Student: The target is a DUF1491 domain-containing protein, and the site is a patch of strands with an adjoining helix and loops.

Its sequence is: MTARITSALFVAQLTRRVFADGSFAAVERKGAEAAGAIFIVTRTRMGEVKLFSPAIQALAGDDGERRFMAEIIADDATLSLRWEREARFDPDFWVVEIETDAPERYLLIAED

The starting design, a 64-residue minibinder, is: MTFEEVDKMDLDELQIQSLKVSRKIEEKRKEEIMREAMKLGAMQADEAGLKVLLKMMVKEVASQ

In silico complex, binder last:
């Protein structure tokens, strides 16, 4: 069983990888350093927005890798409502936006 | 946006503003700017590097 890196380290490594590829990333919301849930918003060059949320425990595996599930999001206003809902449950989550046409380059996406 | 405003930004704001300004630049031109930034050592994703990058992009937008 492999120990999982902290949320802060994952976010820092993710943003660094995106910049190294010549693209852009931003931490839109900081969460708990050690274990805050990490939500990833991707935006394509054409403006298409996708949301990736932490995979549920049944799909996460035990290899220490963070896996994500795609959520269907219609627009930025829907994202704002999503964050309000999440904050009522647990306000210590991260939101990171990255610009990419290919989220699978950076994220392990769970199929379900 | 002015260079003085950029110099006052912290890392979080630099990341956010870099995303916003980059969207105003044509993709081929943005790729050229990123390559120039790499040659200057500005692509470390730290505060100093992002200030250089954001200033380069702000200058580009102003010239369009």

How are the variants judged?

Tutor: All structures and binding outcomes here are computed predictions, not laboratory measurements. Each trial makes an edit to the best binder so far, called the reference, and is compared with it.

Student: What happens to binding when the binder carries K30D?

Tutor: Binding is predicted to deteriorate sharply, so the starting design remains the reference. The binder's Lys30, in helix 3, lies against target Phe24 and forms a salt bridge with target Glu99. With aspartate, the binder cannot be placed reliably. A short, negative side chain probably loses the packing and repels Glu99.

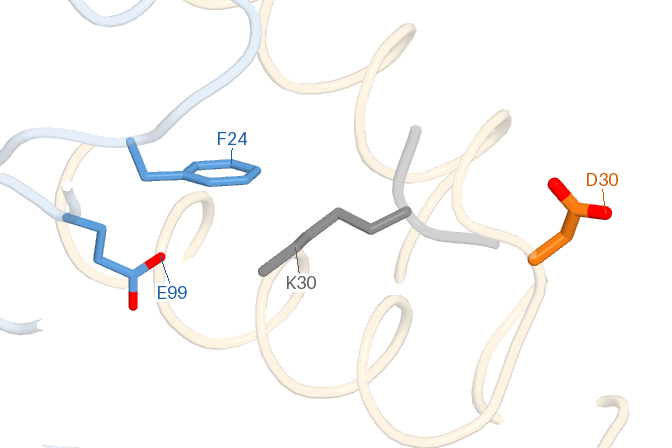
K30D laid onto the reference's pose, with the old side chain gray, the new one orange, and target Phe24 and Glu99 blue. Each close-up shows one of several predicted models, with close polar atoms joined by dashes; the text follows the consensus of the predictions, so the two can differ.

Student: Would you classify L19M as affinity-enhancing, affinity-reducing or neutral?

Tutor: Affinity-enhancing in the prediction, and it becomes the reference. Leu19, in binder helix 2, contacts target Phe24 and Glu97. Methionine keeps these and adds Ala25, Ala26 and Glu99. Its longer, unbranched chain seems to spread better across the strands, although binder Lys30 loses its salt bridge to Glu99 and binder Met43 loosens from target Phe19.

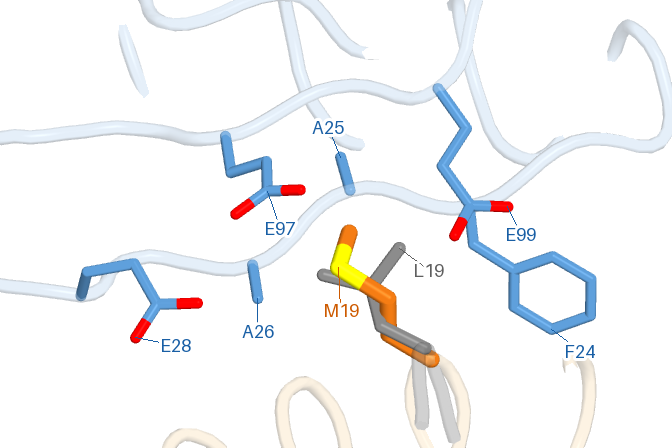
L19M with target Phe24, Ala25, Ala26, Glu97 and Glu99.

Student: Evaluate R23M: better binder, worse binder or equivalent?

Tutor: A far worse binder, as modelled, so the edit is dropped. Arg23, in binder helix 2, forms salt bridges with target Glu97 and Glu99, despite the target's positive Arg43 nearby. Methionine only grazes Arg43 and Glu99. Binder Lys30 regains its bridge to Glu99, while binder Met19 loses that contact. The acidic patch apparently favors a positive charge at position 23.

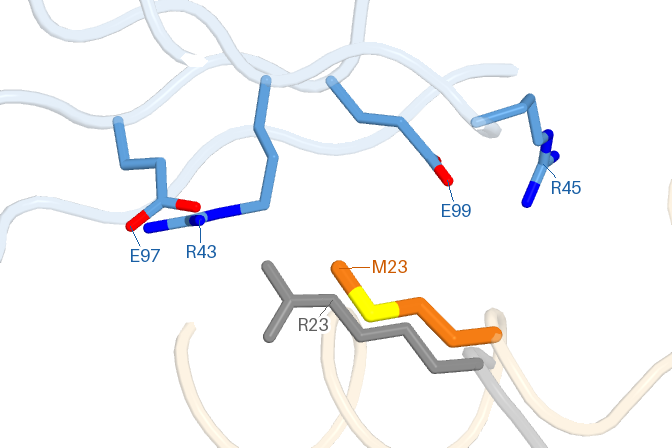
R23M with target Arg43, Arg45, Glu97 and Glu99.

Student: What would you expect K30E to do to binding strength, if anything?

Tutor: I would expect it to weaken binding greatly, and the reference stands. Binder Lys30 now rests on target Phe24 without a salt bridge, yet glutamate leaves no dependable arrangement of the complex. Since both acids fare badly despite their different lengths, negative charge near target Glu99 is a plausible cause.

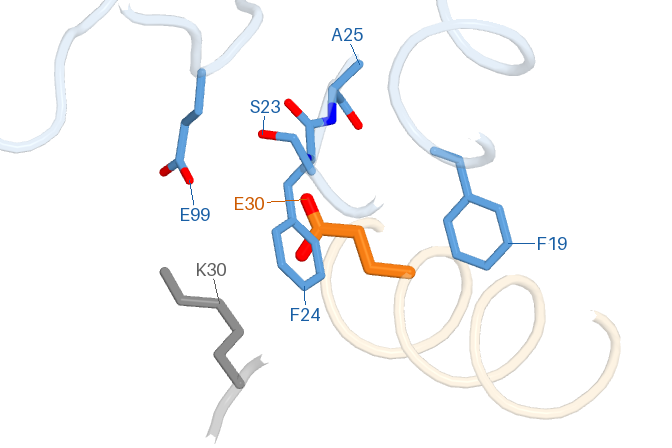
K30E laid onto the reference's pose, with target Phe19, Phe24 and Glu99.

Student: How does binding respond to M43L?

Tutor: It is predicted to improve, and the edit is carried forward. Met43, in a binder loop, only brushes target Phe19. Leucine brushes Phe19, Ala20 and Gly22. Its compact shape may sit more easily at the end of the target's helix, but such faint contacts do not fully explain the gain.

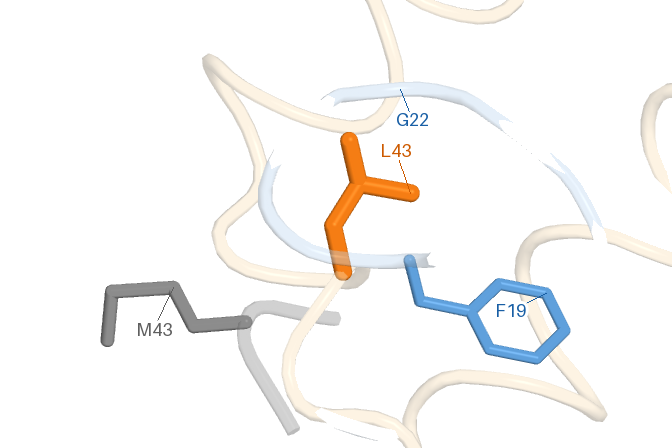
M43L with target Phe19 and Gly22.

Student: How would you classify L53M?

Tutor: As strongly affinity-reducing, by prediction, so leucine stays. In binder helix 4, both side chains lie against target Phe24, and binder Met34 even gains contact with target Ser23. The contacts do not account for the loss, though leucine's branched shape may fit the ring better.

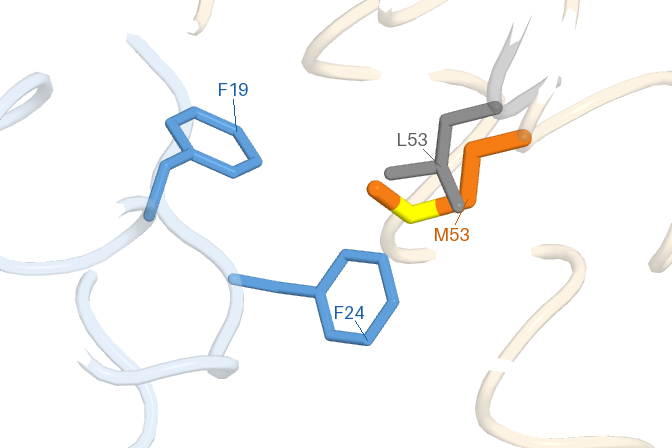
L53M with target Phe19 and Phe24.

Student: Is the D12N variant better, worse or equivalent?

Tutor: A worse binder in the prediction, and it is not kept. Asp12, in binder helix 2, forms a salt bridge with the target's Lys30. Asparagine, similar in size but neutral, merely rests against that lysine. The likely cost is giving up the charge pair with no new bond in return.

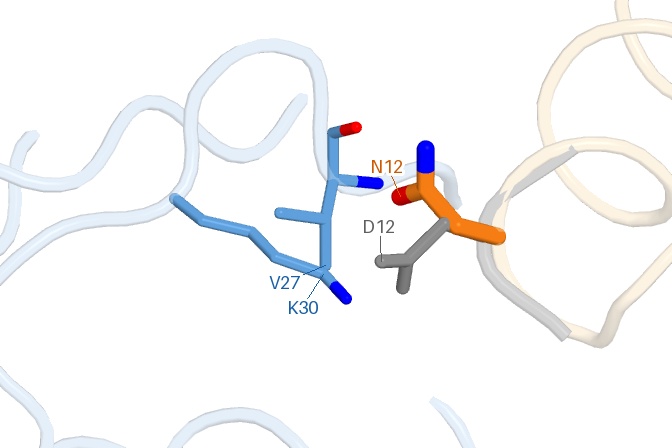
D12N with target Val27 and Lys30.

Student: What would you expect from E27D?

Tutor: Probably nothing: computed binding is about the same, and the reference is unchanged. Glu27, in binder helix 3, leans on target Arg45, which the shorter aspartate scarcely reaches. Close packing here seems dispensable, at least while the negative charge remains.

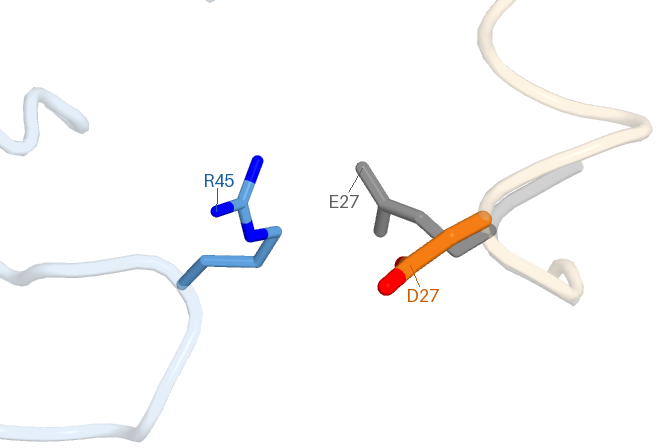
E27D with target Arg45.

Student: What happens when the binder carries D12Q?

Tutor: Predicted binding improves, making this the reference. Binder Asp12's salt bridge is gone, but glutamine still contacts target Lys30 and adds a hydrogen bond to the backbone of target Val27. Glutamine is a carbon longer than asparagine, which probably lets its amide reach the strand and more than repay the lost charge pair.

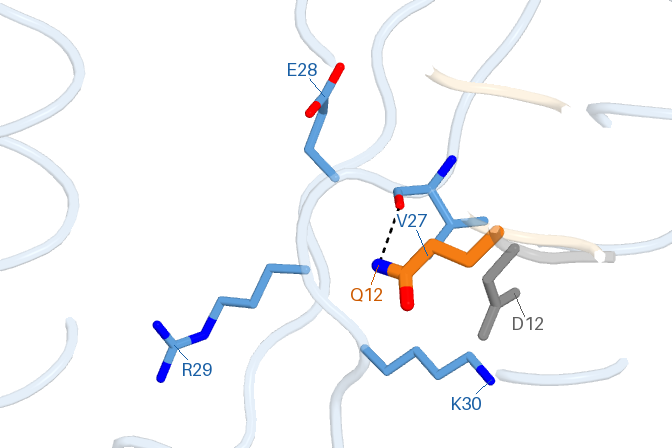
D12Q with target Val27, Glu28, Arg29 and Lys30.

Student: Is M38R affinity-enhancing, affinity-reducing or neutral?

Tutor: Affinity-enhancing, as computed, and it joins the reference. Met38, in binder helix 3, has only glancing contact with target Ala20, whereas arginine hydrogen-bonds to that residue's backbone. Carbonyls at the end of a helix often lack partners, so a long hydrogen-bond donor plausibly suits this spot.

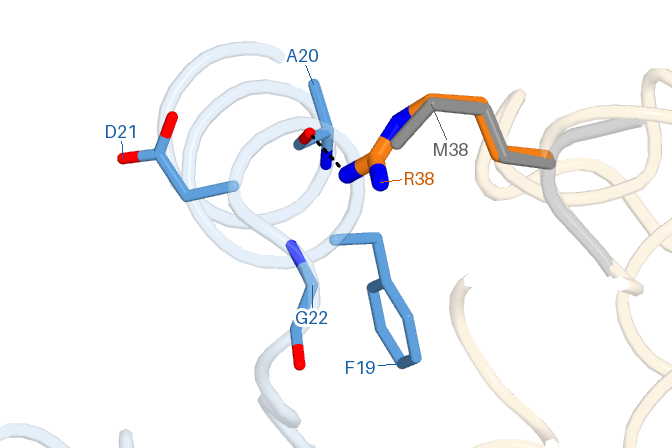
M38R with target Phe19, Ala20, Asp21 and Gly22.

Student: How do you evaluate S18A?

Tutor: Equivalent in predicted binding, so serine is retained. Ser18, in binder helix 2, sits against target Phe24, and alanine does likewise. The hydroxyl appears to add little, with either small side chain fitting beside the ring.

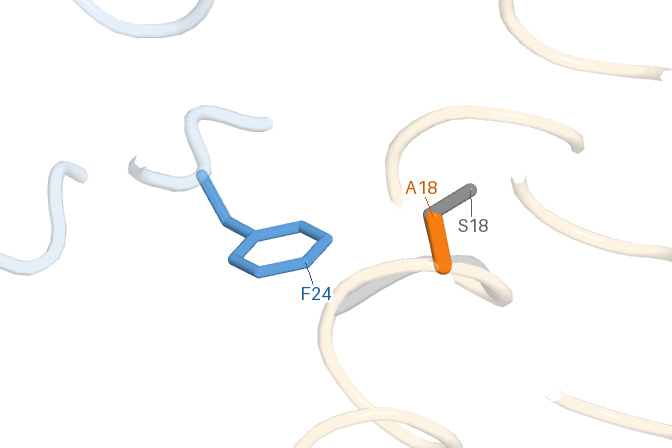
S18A with target Phe24.

Student: Would you expect R38K to alter binding strength?

Tutor: No appreciable change is expected, and the reference keeps arginine. Lysine loses binder Arg38's hydrogen bond and only skims target Ala20. That bond alone therefore seems not to explain arginine's advantage over methionine. A long, positive side chain may be what counts, perhaps because target Asp21 is nearby.

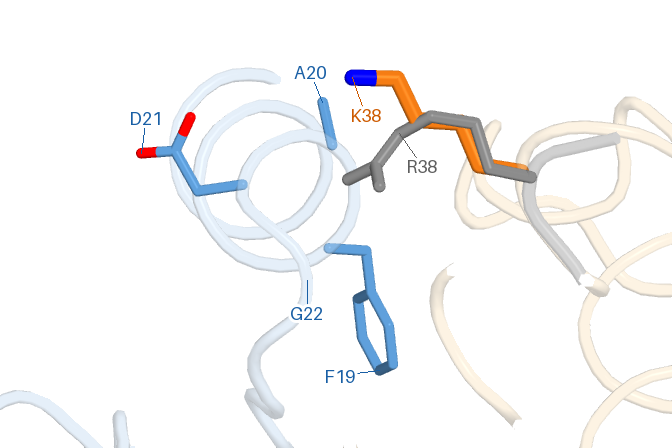
R38K with target Phe19, Ala20, Asp21 and Gly22.

Student: What does M34L do to binding?

Tutor: Binding is predicted to stay level, so the edit is not adopted. Met34, in binder helix 3, lies over target Gly22 and Phe24, and leucine covers the same residues. Either hydrophobic shape seems adequate here.

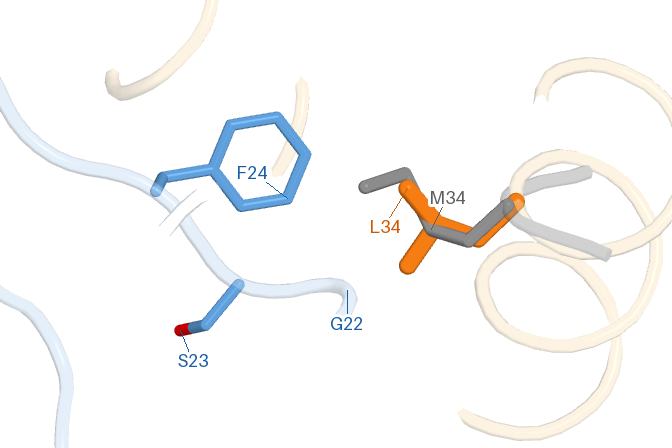
M34L with target Gly22, Ser23 and Phe24.

Student: Which class does Q15W fall into?

Tutor: Strongly affinity-reducing, as modelled, and the reference holds. Gln15, in binder helix 2, contacts target Ala26 and hydrogen-bonds to the Val27 backbone. Tryptophan touches target Thr15, Phe19, Ala26 and Val27 but loses that bond.

Its neighbors shift too. Binder Met19 trades target Phe24 and Ala25 for Glu28, binder Gln12 leaves target Lys30 and bonds to the Glu28 backbone, and binder Glu27 nears the like-charged target Glu99. The bulky ring probably disturbs the fit more than its new contacts can repay.

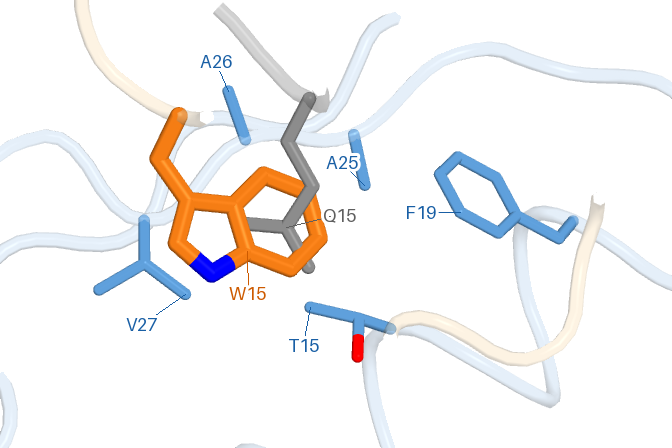
Q15W with target Thr15, Phe19, Ala26 and Val27.

Student: Does Q44E make a better, worse or equivalent binder?

Tutor: A far worse one, by prediction, so it is set aside. Gln44, in the binder's loop, lightly touches target Arg16, and with glutamate no trustworthy bound position emerges. An acid near arginine might look attractive, and the contacts leave this result unexplained.

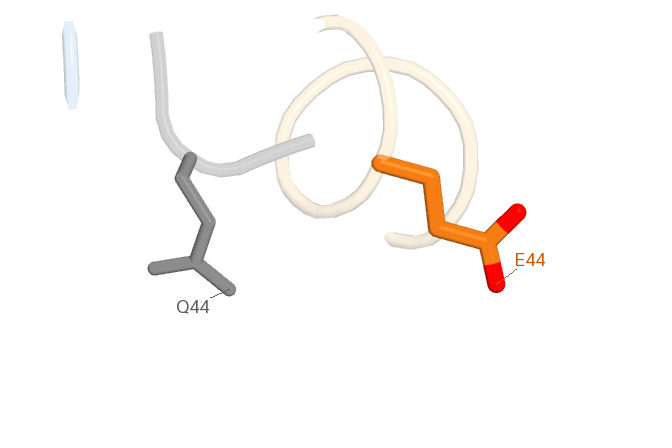
Q44E laid onto the reference's pose, with no target residue close enough to be drawn.

Student: What effect would you expect from L43F?

Tutor: Weaker binding is expected, so leucine remains. Binder Leu43 grazes target Phe19 and Ala20, while phenylalanine finds no lasting contact. Binder Gln12 and Arg38 gain hydrogen bonds to the backbone of target Glu28 and Phe19, respectively, without rescuing it. The rigid ring may fit this loop position poorly.

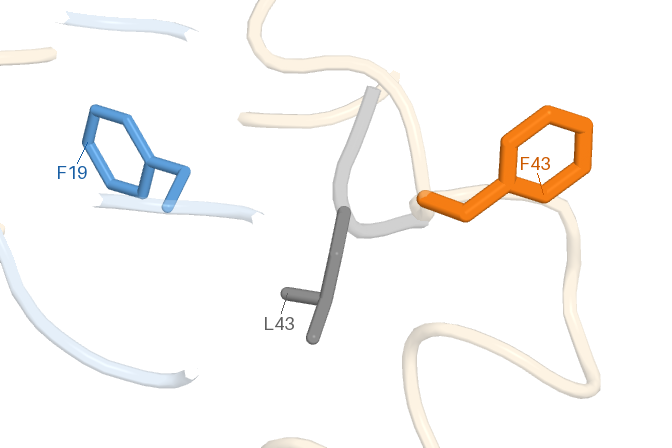
L43F with target Phe19.

Student: What happens to binding with L53H?

Tutor: It deteriorates greatly in the prediction, and the edit is discarded. Binder Leu53 now nestles against target Phe19 and Phe24, whereas histidine leaves the binder's placement uncertain. A polar ring probably suits this greasy patch badly. Together with the methionine result, this suggests that both shape and hydrophobicity matter.

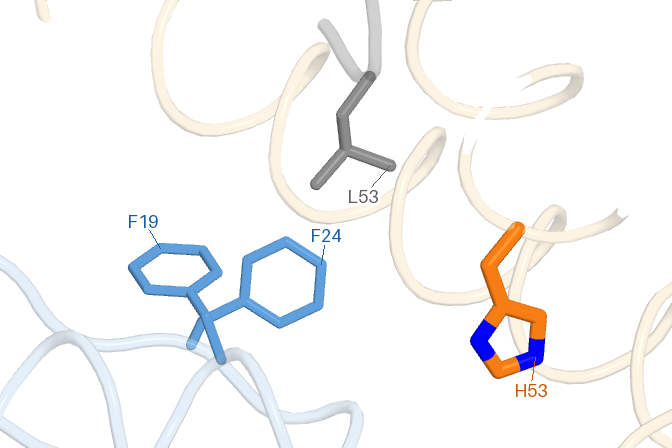
L53H laid onto the reference's pose, with target Phe19 and Phe24.

Student: How would you classify I16Y?

Tutor: Affinity-reducing, as computed, so isoleucine stays. Ile16, in binder helix 2, makes faint contact with target Ala26, Val27 and Glu28. Tyrosine brushes only Ala26, and binder Lys30 comes away from target Phe24. Extra bulk at this edge may unsettle packing farther in.

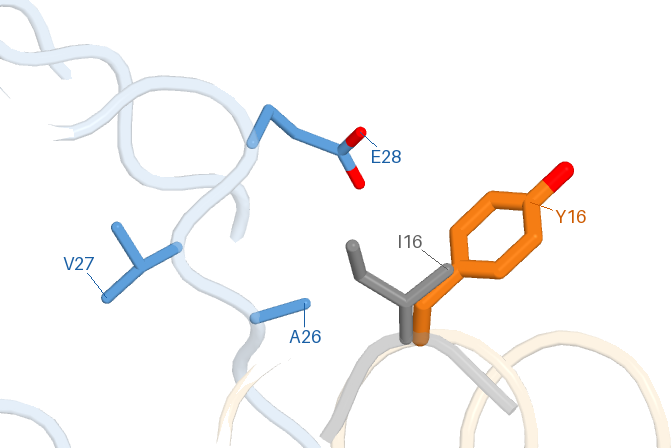
I16Y with target Ala26, Val27 and Glu28.

Student: Evaluate M19K: better, worse or equivalent?

Tutor: A far worse binder is predicted, and methionine is kept. Binder Met19 spans target Phe24, Ala25, Ala26, Glu97 and Glu99, but lysine yields no convincing complex. Despite the nearby acids, burying a charge against the ring and the alanines probably costs too much.

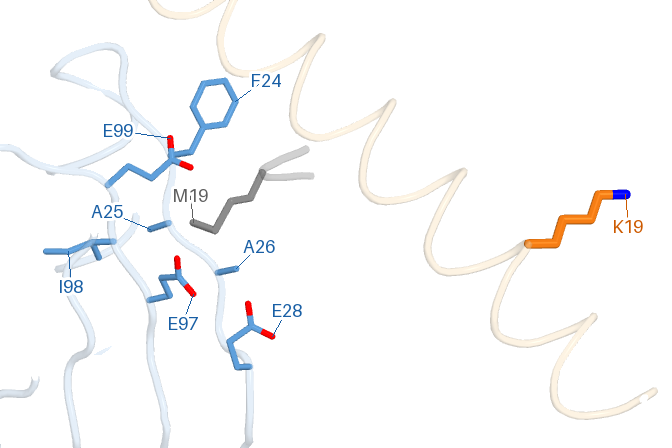
M19K laid onto the reference's pose, with target Phe24, Ala25, Ala26, Glu97 and Glu99.

Student: Which design is best overall?

Tutor: The one carrying D12Q, L19M, M38R and M43L. It is predicted to bind far better than the start, and its interface is modelled with confidence.

Its sequence is: MTFEEVDKMDLQELQIQSMKVSRKIEEKRKEEIMREARKLGALQADEAGLKVLLKMMVKEVASQ

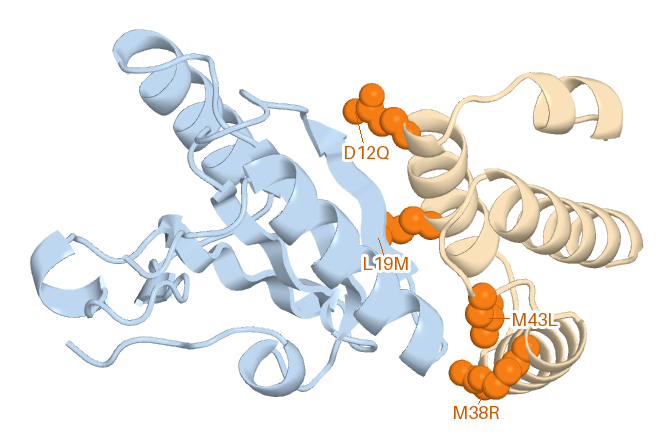
The whole final complex, with the target pale blue, the binder pale orange, and side chains that differ from the start as orange spheres.

Student: What does this target want from a binder?

Tutor: The predictions favor a closely fitted, largely hydrophobic cover for target Phe19 and Phe24. Binder Leu53 meets both rings, while Met19 extends from Phe24 across the strands. Position 34 accepts methionine or leucine, and position 18 serine or alanine. Binder Ser22, Ala45, Leu50 and Met57 complete the cover, though no trial varies them.

Around that core, they favor glutamines at binder positions 12 and 15 to reach the backbone of target Val27, and arginine at 23 to pair with target Glu97 and Glu99. They also favor a binder with lysine at 30, arginine or lysine at 38 and leucine at 43, while either acid serves at 27.

On the binder, they argue against acids at 30 or 44, lysine at 19, asparagine at 12, methionine at 23, methionine or histidine at 53, and bulky aromatic rings at 15, 16 or 43.